The target was L-threonylcarbamoyladenylate synthase from Zetaproteobacteria.

Target sequence: MKATSKKLAALNAAKTVRQGGLIAHYTDTLPGIAAHPRLKKSIQSLCRFKQRQGPFLLLADSIQTATKQIRFFSPALRRLIKTSWPGPVTIIVQAKPGLSKQCYNKASMAIRVDASMQTRQLAHACGGLLLSSSLNRRSKGSMIPDRKNQYRLHRLLRNRLAGDAGTGKASTILRVWRNDSTMIRP

Starting minibinder: MKKLTKKEAKELIDELEGFISFIDIIGAETEKAKKEYKRAKKALKALKNGDTERALKEFFINN

Modelled complex:
């Protein structure tokens, strides 16, 4: 798919998200389900689909947008951002308030500037941030799949953003606290 | 180390609870993360019991 076609597809998919819907989309890692982080209807739909109240991942359209959400900076955090973003690295940090509670876990958020340009274009068309969760993740370890979630998945797949698949491997996750970082998931 | 204000204690509780809750969801896949998770739980317990000096030693001074 040509770059201009991917951009146009992202702009069209953003209309669904801005209207409170959900969109399945590729990232540089796993496919995800995106909601609007400021629209209650969209967030509630994501919570019902995943069968949990969060916290979910924030995908930012740019480093500038992401850093506006970060409460404290340190030399360690600045270096990590510079070397990792855009890229398949999720950072857990203290966040500024002002988004819906499902975007946070208390004072913390998980945030990434994705390497996929289409993902960033989708986020940009939705105001700079997307609330996302992995499509392939299970909310529970072993239970029989919920029939309502299977039906919702089939409907969601018909309304998906076409694009290029990522690596198929979950992102690296680091937590930054003060001037120290800890790898949570390689 | 100085005693925490009410605001500082609440902020630390929120940060510890946030970290613990993220790990409960995604897991810890490194030994450093597992050790920090255990220390965070001990520090949170101490803070909720009013023992701010113990909590700071568990999480900050002994790192």

Every structure and outcome here came from computation, and none was measured in an experiment.

The first mutant had tyrosine in place of Glu11, leucine in place of Ile26 and aspartate in place of Lys32. Glu11 and Ile26 sat on the binder's first helix, one paired with the target's Arg71, the other against its Ile173 and Ile184. Lys32, on the second helix, formed a salt bridge with the target's Asp180. The model suggested that these edits left affinity far lower than before. No reliable bound structure emerged. Aspartate may have repelled Asp180, but no edit was tested alone.

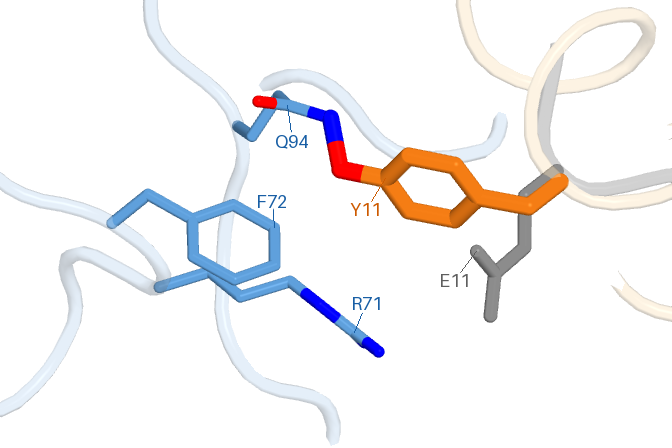
Tyrosine (orange) in place of Glu11 (gray), with the target's Arg71, Phe72 and Gln94 in blue. These views use one predicted model apiece and draw its polar contacts as dashes; the description keeps to bonds found in a majority of the models.

Next came serine in place of Glu15, arginine in place of Glu17 and, on the third helix, tyrosine in place of Phe59. Glu15 had met the target's Gln94, Ser108, Arg175 and Trp177, Glu17 had paired with its Lys106, and Phe59 had leaned on Trp177. With these edits, the binder was predicted to bind better, and all three entered the baseline. Ser15 and Tyr59 both hydrogen-bonded to Arg175, while Arg17 stayed against Lys106. The hydroxyls may have suited Arg175 well enough to offset the lost salt bridges, though the credit could not be divided.

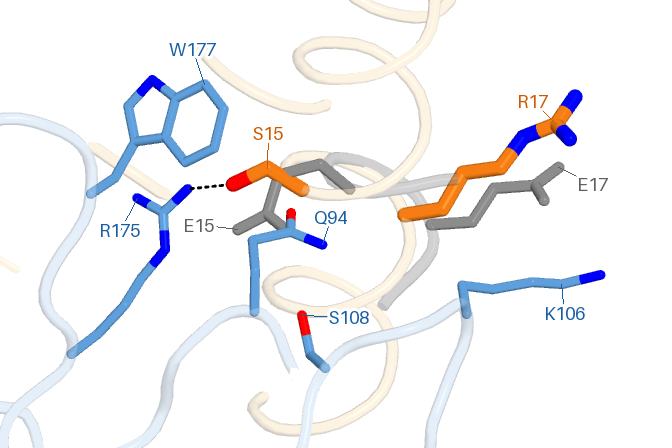
Serine in place of Glu15 and arginine in place of Glu17, with the target's Gln94, Lys106, Ser108, Arg175 and Trp177.

The third mutant carried tyrosine in place of Leu12, isoleucine in place of Phe19 and proline in place of Ala33. Leu12 had grazed the target's Trp177, Phe19 had rested on its Arg175 and Ile184, and Ala33 had also touched Ile184. The computed outcome was a large loss of binding. The complex could not be modelled with confidence. Proline may have disrupted the second helix, or the missing ring may have mattered more.

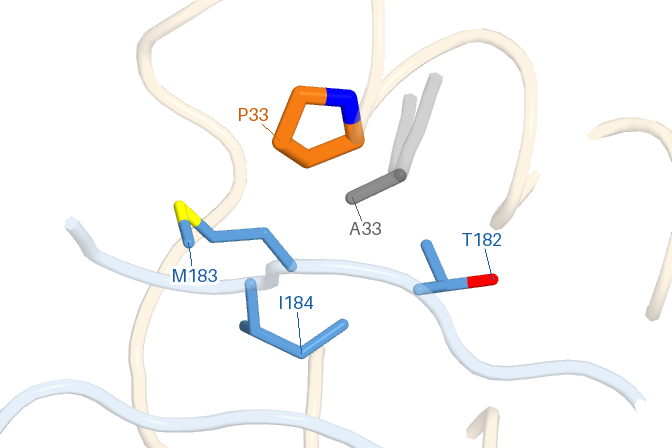
Proline in place of Ala33, laid onto the baseline's pose, with the target's Thr182, Met183 and Ile184.

Then came leucine in place of Asp14, lysine in place of Ile25 and phenylalanine in place of Glu36. Asp14 had only brushed the target's Gln94, Lys106 and Ser108, Ile25 had lain against its Pro55, and Glu36, on the second helix, had hydrogen-bonded to its Thr182. There was reason to expect stronger binding, and this mutant became the baseline. Leu14 reached the target's Ala107, Lys25 kept the Pro55 contact, and Phe36 covered Arg175 and Thr182. The binder's Glu8 gained a salt bridge to the target's Arg178, while its Ile26 drew away from Ile173 and Ile184. Added nonpolar contact probably helped, although no single edit could claim the gain.

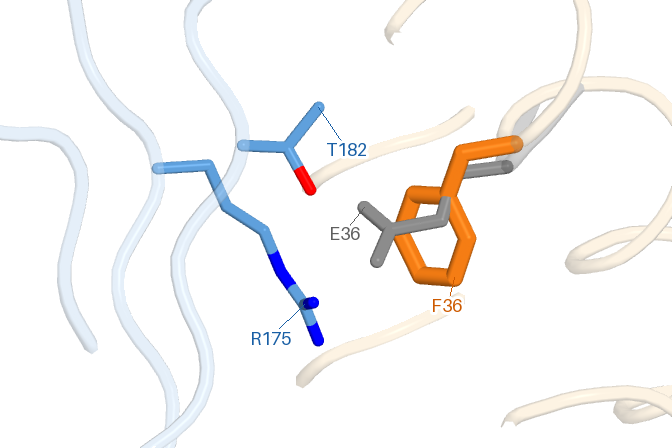
Phenylalanine in place of Glu36, with the target's Arg175 and Thr182.

The fifth mutant put aspartate in place of Phe19, whose ring lay on the target's Arg175 and Ile184. Set against the baseline, its predicted binding was far inferior. It had no dependable placement on the target. Even with an arginine nearby, a short acid apparently could not replace a broad nonpolar surface.

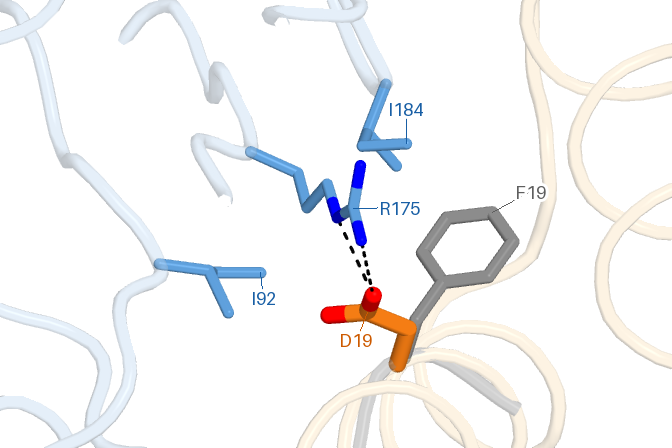
Aspartate in place of Phe19, with the target's Ile92, Arg175 and Ile184.

Another single edit put tyrosine in place of Leu14, which touched Ala107 in a target loop. The model suggested much lower affinity. No trustworthy complex appeared. Since aspartate and leucine had both fitted here, the larger, rigid ring may have lacked room.

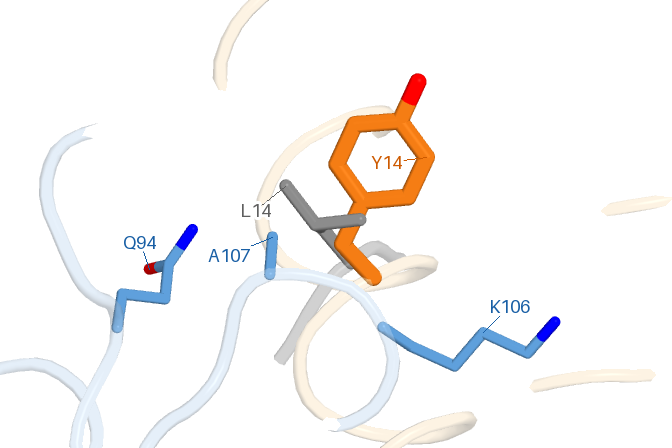
Tyrosine in place of Leu14, with the target's Gln94, Lys106 and Ala107.

The seventh mutant had leucine in place of Phe36, the ring over the target's Arg175 and Thr182. With this edit, the binder was expected to bind about the same, and the baseline stayed. Leu36 kept Thr182 but lost Arg175, while the binder's Ala33 regained the target's Ile184. An aromatic ring therefore seemed dispensable here, with a smaller nonpolar side chain serving about as well.

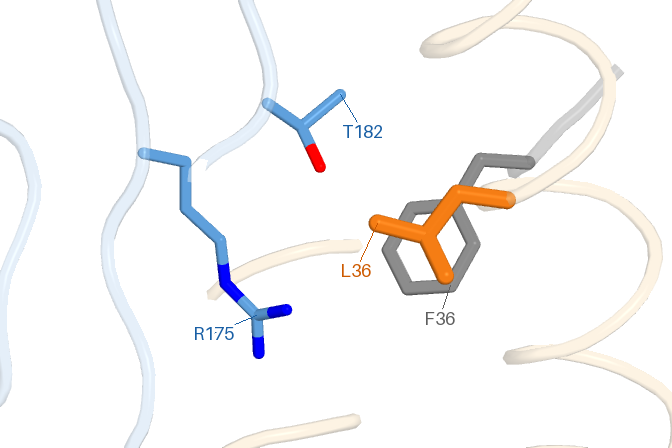
Leucine in place of Phe36, with the target's Arg175 and Thr182.

Next was leucine in place of Phe22, a first-helix residue nestled among the target's Pro55, Ile92, Asn105, Ser108, Met109 and Ala110. The predicted outcome was a severe loss of binding. The model could not settle on a bound arrangement. Leucine was nonpolar too, so the ring's size and flat shape were probably what this pocket needed.

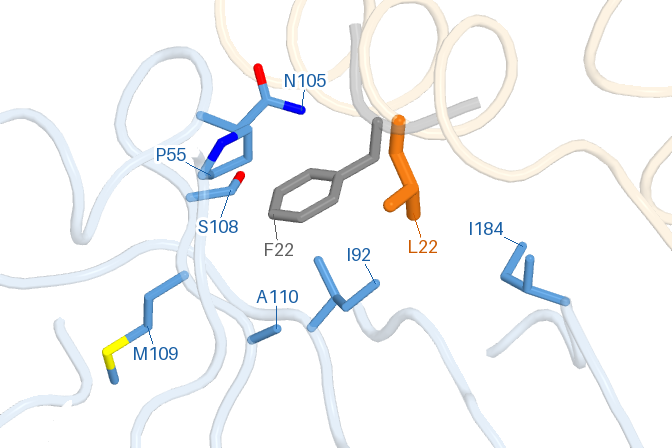
Leucine in place of Phe22, with the target's Pro55, Ile92, Asn105, Ser108, Met109, Ala110 and Ile184.

The ninth mutant combined methionine in place of Phe22, glutamate in place of Phe36 and lysine in place of Asn49. Phe22 had filled that pocket, Phe36 had covered the target's Arg175 and Thr182, and Asn49, on the second helix, had made no lasting contact. There was reason to expect weaker binding, so the edits were dropped. Met22 touched only the target's Ile92 and Ile184, Glu36 hydrogen-bonded to Thr182, and Lys49 stayed clear. Flexible methionine seemed to fill the pocket only partly, though Glu36 may have shared the blame.

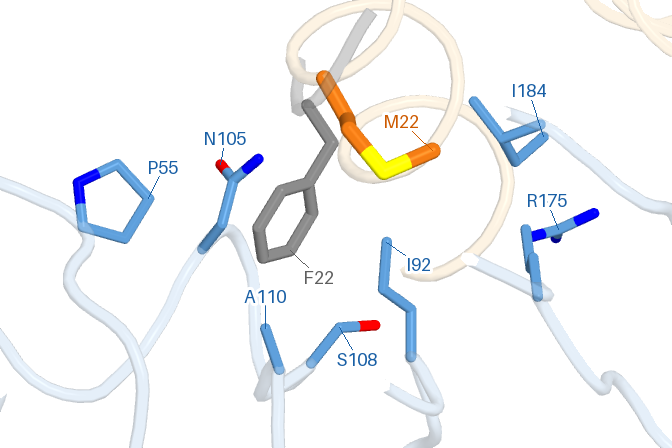
Methionine in place of Phe22, with the target's Pro55, Ile92, Asn105, Ser108, Ala110, Arg175 and Ile184.

Then came isoleucine in place of Thr30, in the loop after the binder's first helix. Thr30 had hydrogen-bonded to the backbone of the target's Met183 and nestled against that residue and Pro186. Compared with the baseline, modelled binding was far poorer. No convincing complex was found. Isoleucine kept the branched shape but had no hydroxyl, so the lost bond to the target's strand was a likely cause, perhaps along with extra bulk.

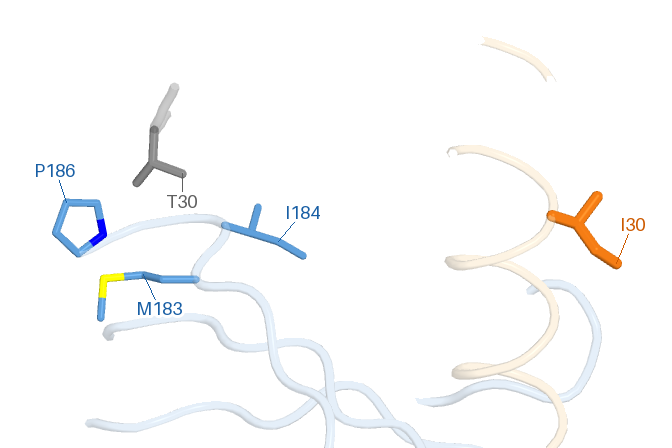
Isoleucine in place of Thr30, laid onto the baseline's pose, with the target's Met183, Ile184 and Pro186.

The eleventh mutant had leucine in place of Gly27, which sat in the same loop and just skimmed the target's Ile184. The model suggested that affinity fell sharply. The binder's position became uncertain. So faint a contact did not explain this, but glycine allows backbone angles that leucine resists, and the turn may have needed them.

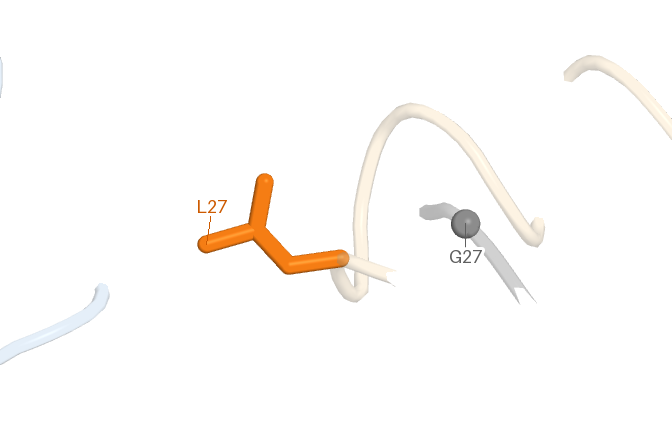
Leucine in place of Gly27, with no target residue close enough to be drawn.

Next came arginine in place of Asn63, at the binder's C-terminus, in glancing contact with the target's Asp180. With this edit, the binder was predicted to bind better, and it became the new baseline. Arg63 made no persistent contact, so the contacts did not account for the gain. A loose attraction to Asp180 was possible but unproven.

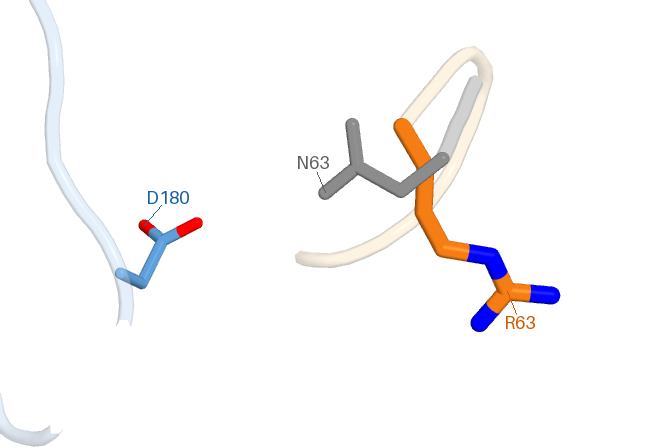
Arginine in place of Asn63, with the target's Asp180.

The thirteenth mutant put valine in place of Ile26, by now only lightly touching the target's Pro55 and Ile173. The computed outcome was a large drop in binding. Val26 had no stable contact, and the binder's Phe22 shifted from the target's Asn105, Ser108 and Met109 toward Ile173 and Ile184. Ile26, one helical turn away, may have been bracing that ring in its pocket.

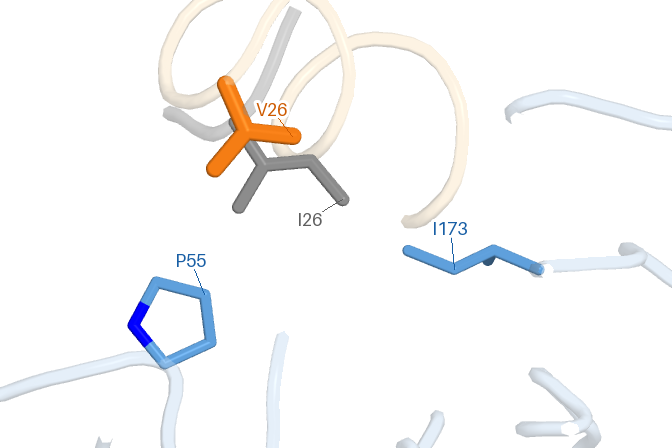
Valine in place of Ile26, with the target's Pro55 and Ile173.

Another mutant carried threonine in place of Ser21, tyrosine in place of Phe22 and lysine in place of Tyr59. Ser21 had hydrogen-bonded to the target's Asn105, Phe22 had occupied the pocket, and Tyr59 now hydrogen-bonded to the target's Arg175 and Asp180 while resting on its Trp177. There was reason to expect much weaker binding. No reliable docking resulted. A hydroxyl may have crowded the pocket, or lysine may have repelled Arg175, but the effects could not be separated.

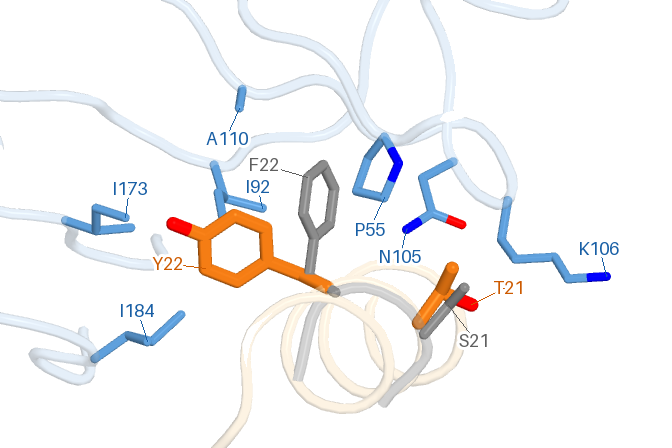
Tyrosine in place of Phe22 and threonine in place of Ser21, laid onto the baseline's pose, with the target's Pro55, Ile92, Asn105, Lys106, Ala110, Ile173 and Ile184.

The fifteenth mutant had methionine in place of Leu16, arginine in place of Lys25 and methionine in place of Glu29. Leu16 had grazed the target's Arg175, Lys25 had lain on its Pro55, and Glu29, in the loop, had met its Arg185 and made a backbone hydrogen bond with Ile184. Against the baseline, predicted binding was far inferior. The bound structure was left in doubt. Methionine could have kept the backbone bond, so the contacts offered no clear cause.

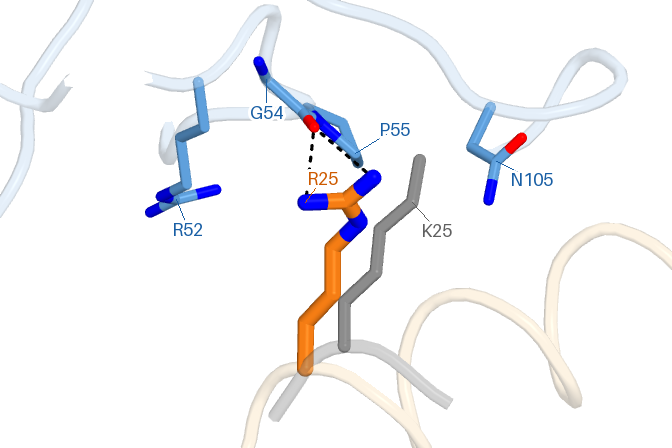
Arginine in place of Lys25, with the target's Arg52, Gly54, Pro55 and Asn105.

Then three starting residues returned: glutamate in place of Arg17, glutamate in place of Phe36 and phenylalanine in place of Tyr59. Arg17 had touched the target's Lys106, Phe36 its Arg175 and Thr182, and Tyr59 its Arg175, Trp177 and Asp180. The model suggested lower affinity, and the baseline held. Glu17 still touched Lys106, Glu36 bonded to Thr182, and Phe59 kept only Trp177. Losing both the hydroxyl and the nonpolar cover around Arg175 probably contributed, though neither was isolated.

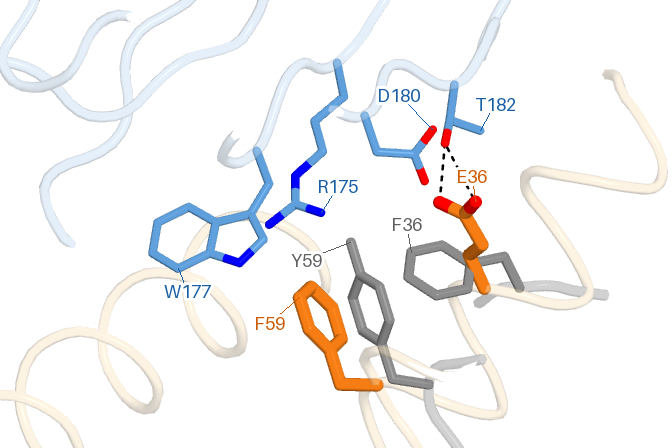
Phenylalanine in place of Tyr59 and glutamate in place of Phe36, with the target's Arg175, Trp177, Asp180 and Thr182.

The best design was thus the twelfth mutant, carrying Leu14, Ser15, Arg17, Lys25, Phe36, Tyr59 and Arg63. It had a confidently modelled interface and was predicted to bind far better than the start.

Final minibinder: MKKLTKKEAKELILSLRGFISFIDKIGAETEKAKKFYKRAKKALKALKNGDTERALKEYFINR

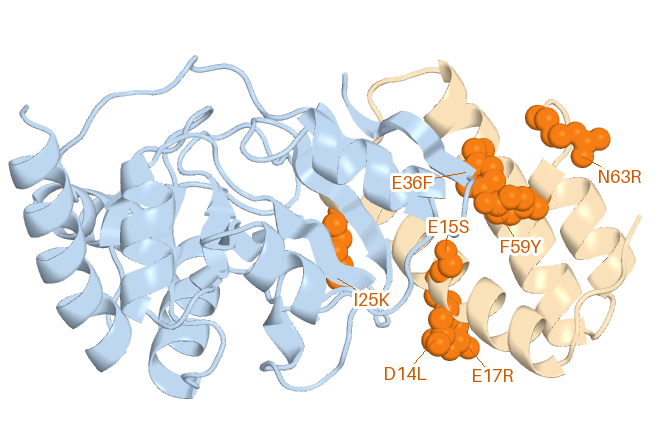
The final complex, with the target pale blue, the binder pale orange and the side chains that differ from the start as orange spheres.

Overall, the predictions favored phenylalanine at binder position 22, filling the pocket around the target's Pro55, Ile92 and Ala110, with Ile26 beside it. They favored another phenylalanine at 19, across the target's Arg175 and Ile184, and a loop with Gly27 and Thr30 that hydrogen-bonded to the backbone of the target's Met183 and Ile184. Around the target's Arg175 and Thr182, they leaned toward hydroxyls at binder positions 15 and 59 and phenylalanine or leucine at 36, though these gains came only in combined edits. Arginine at 63 was favored for unclear reasons. The predictions argued against smaller side chains at 22 or 26, an acid at 19, a bulky ring at 14, and large nonpolar replacements for the loop's glycine or threonine.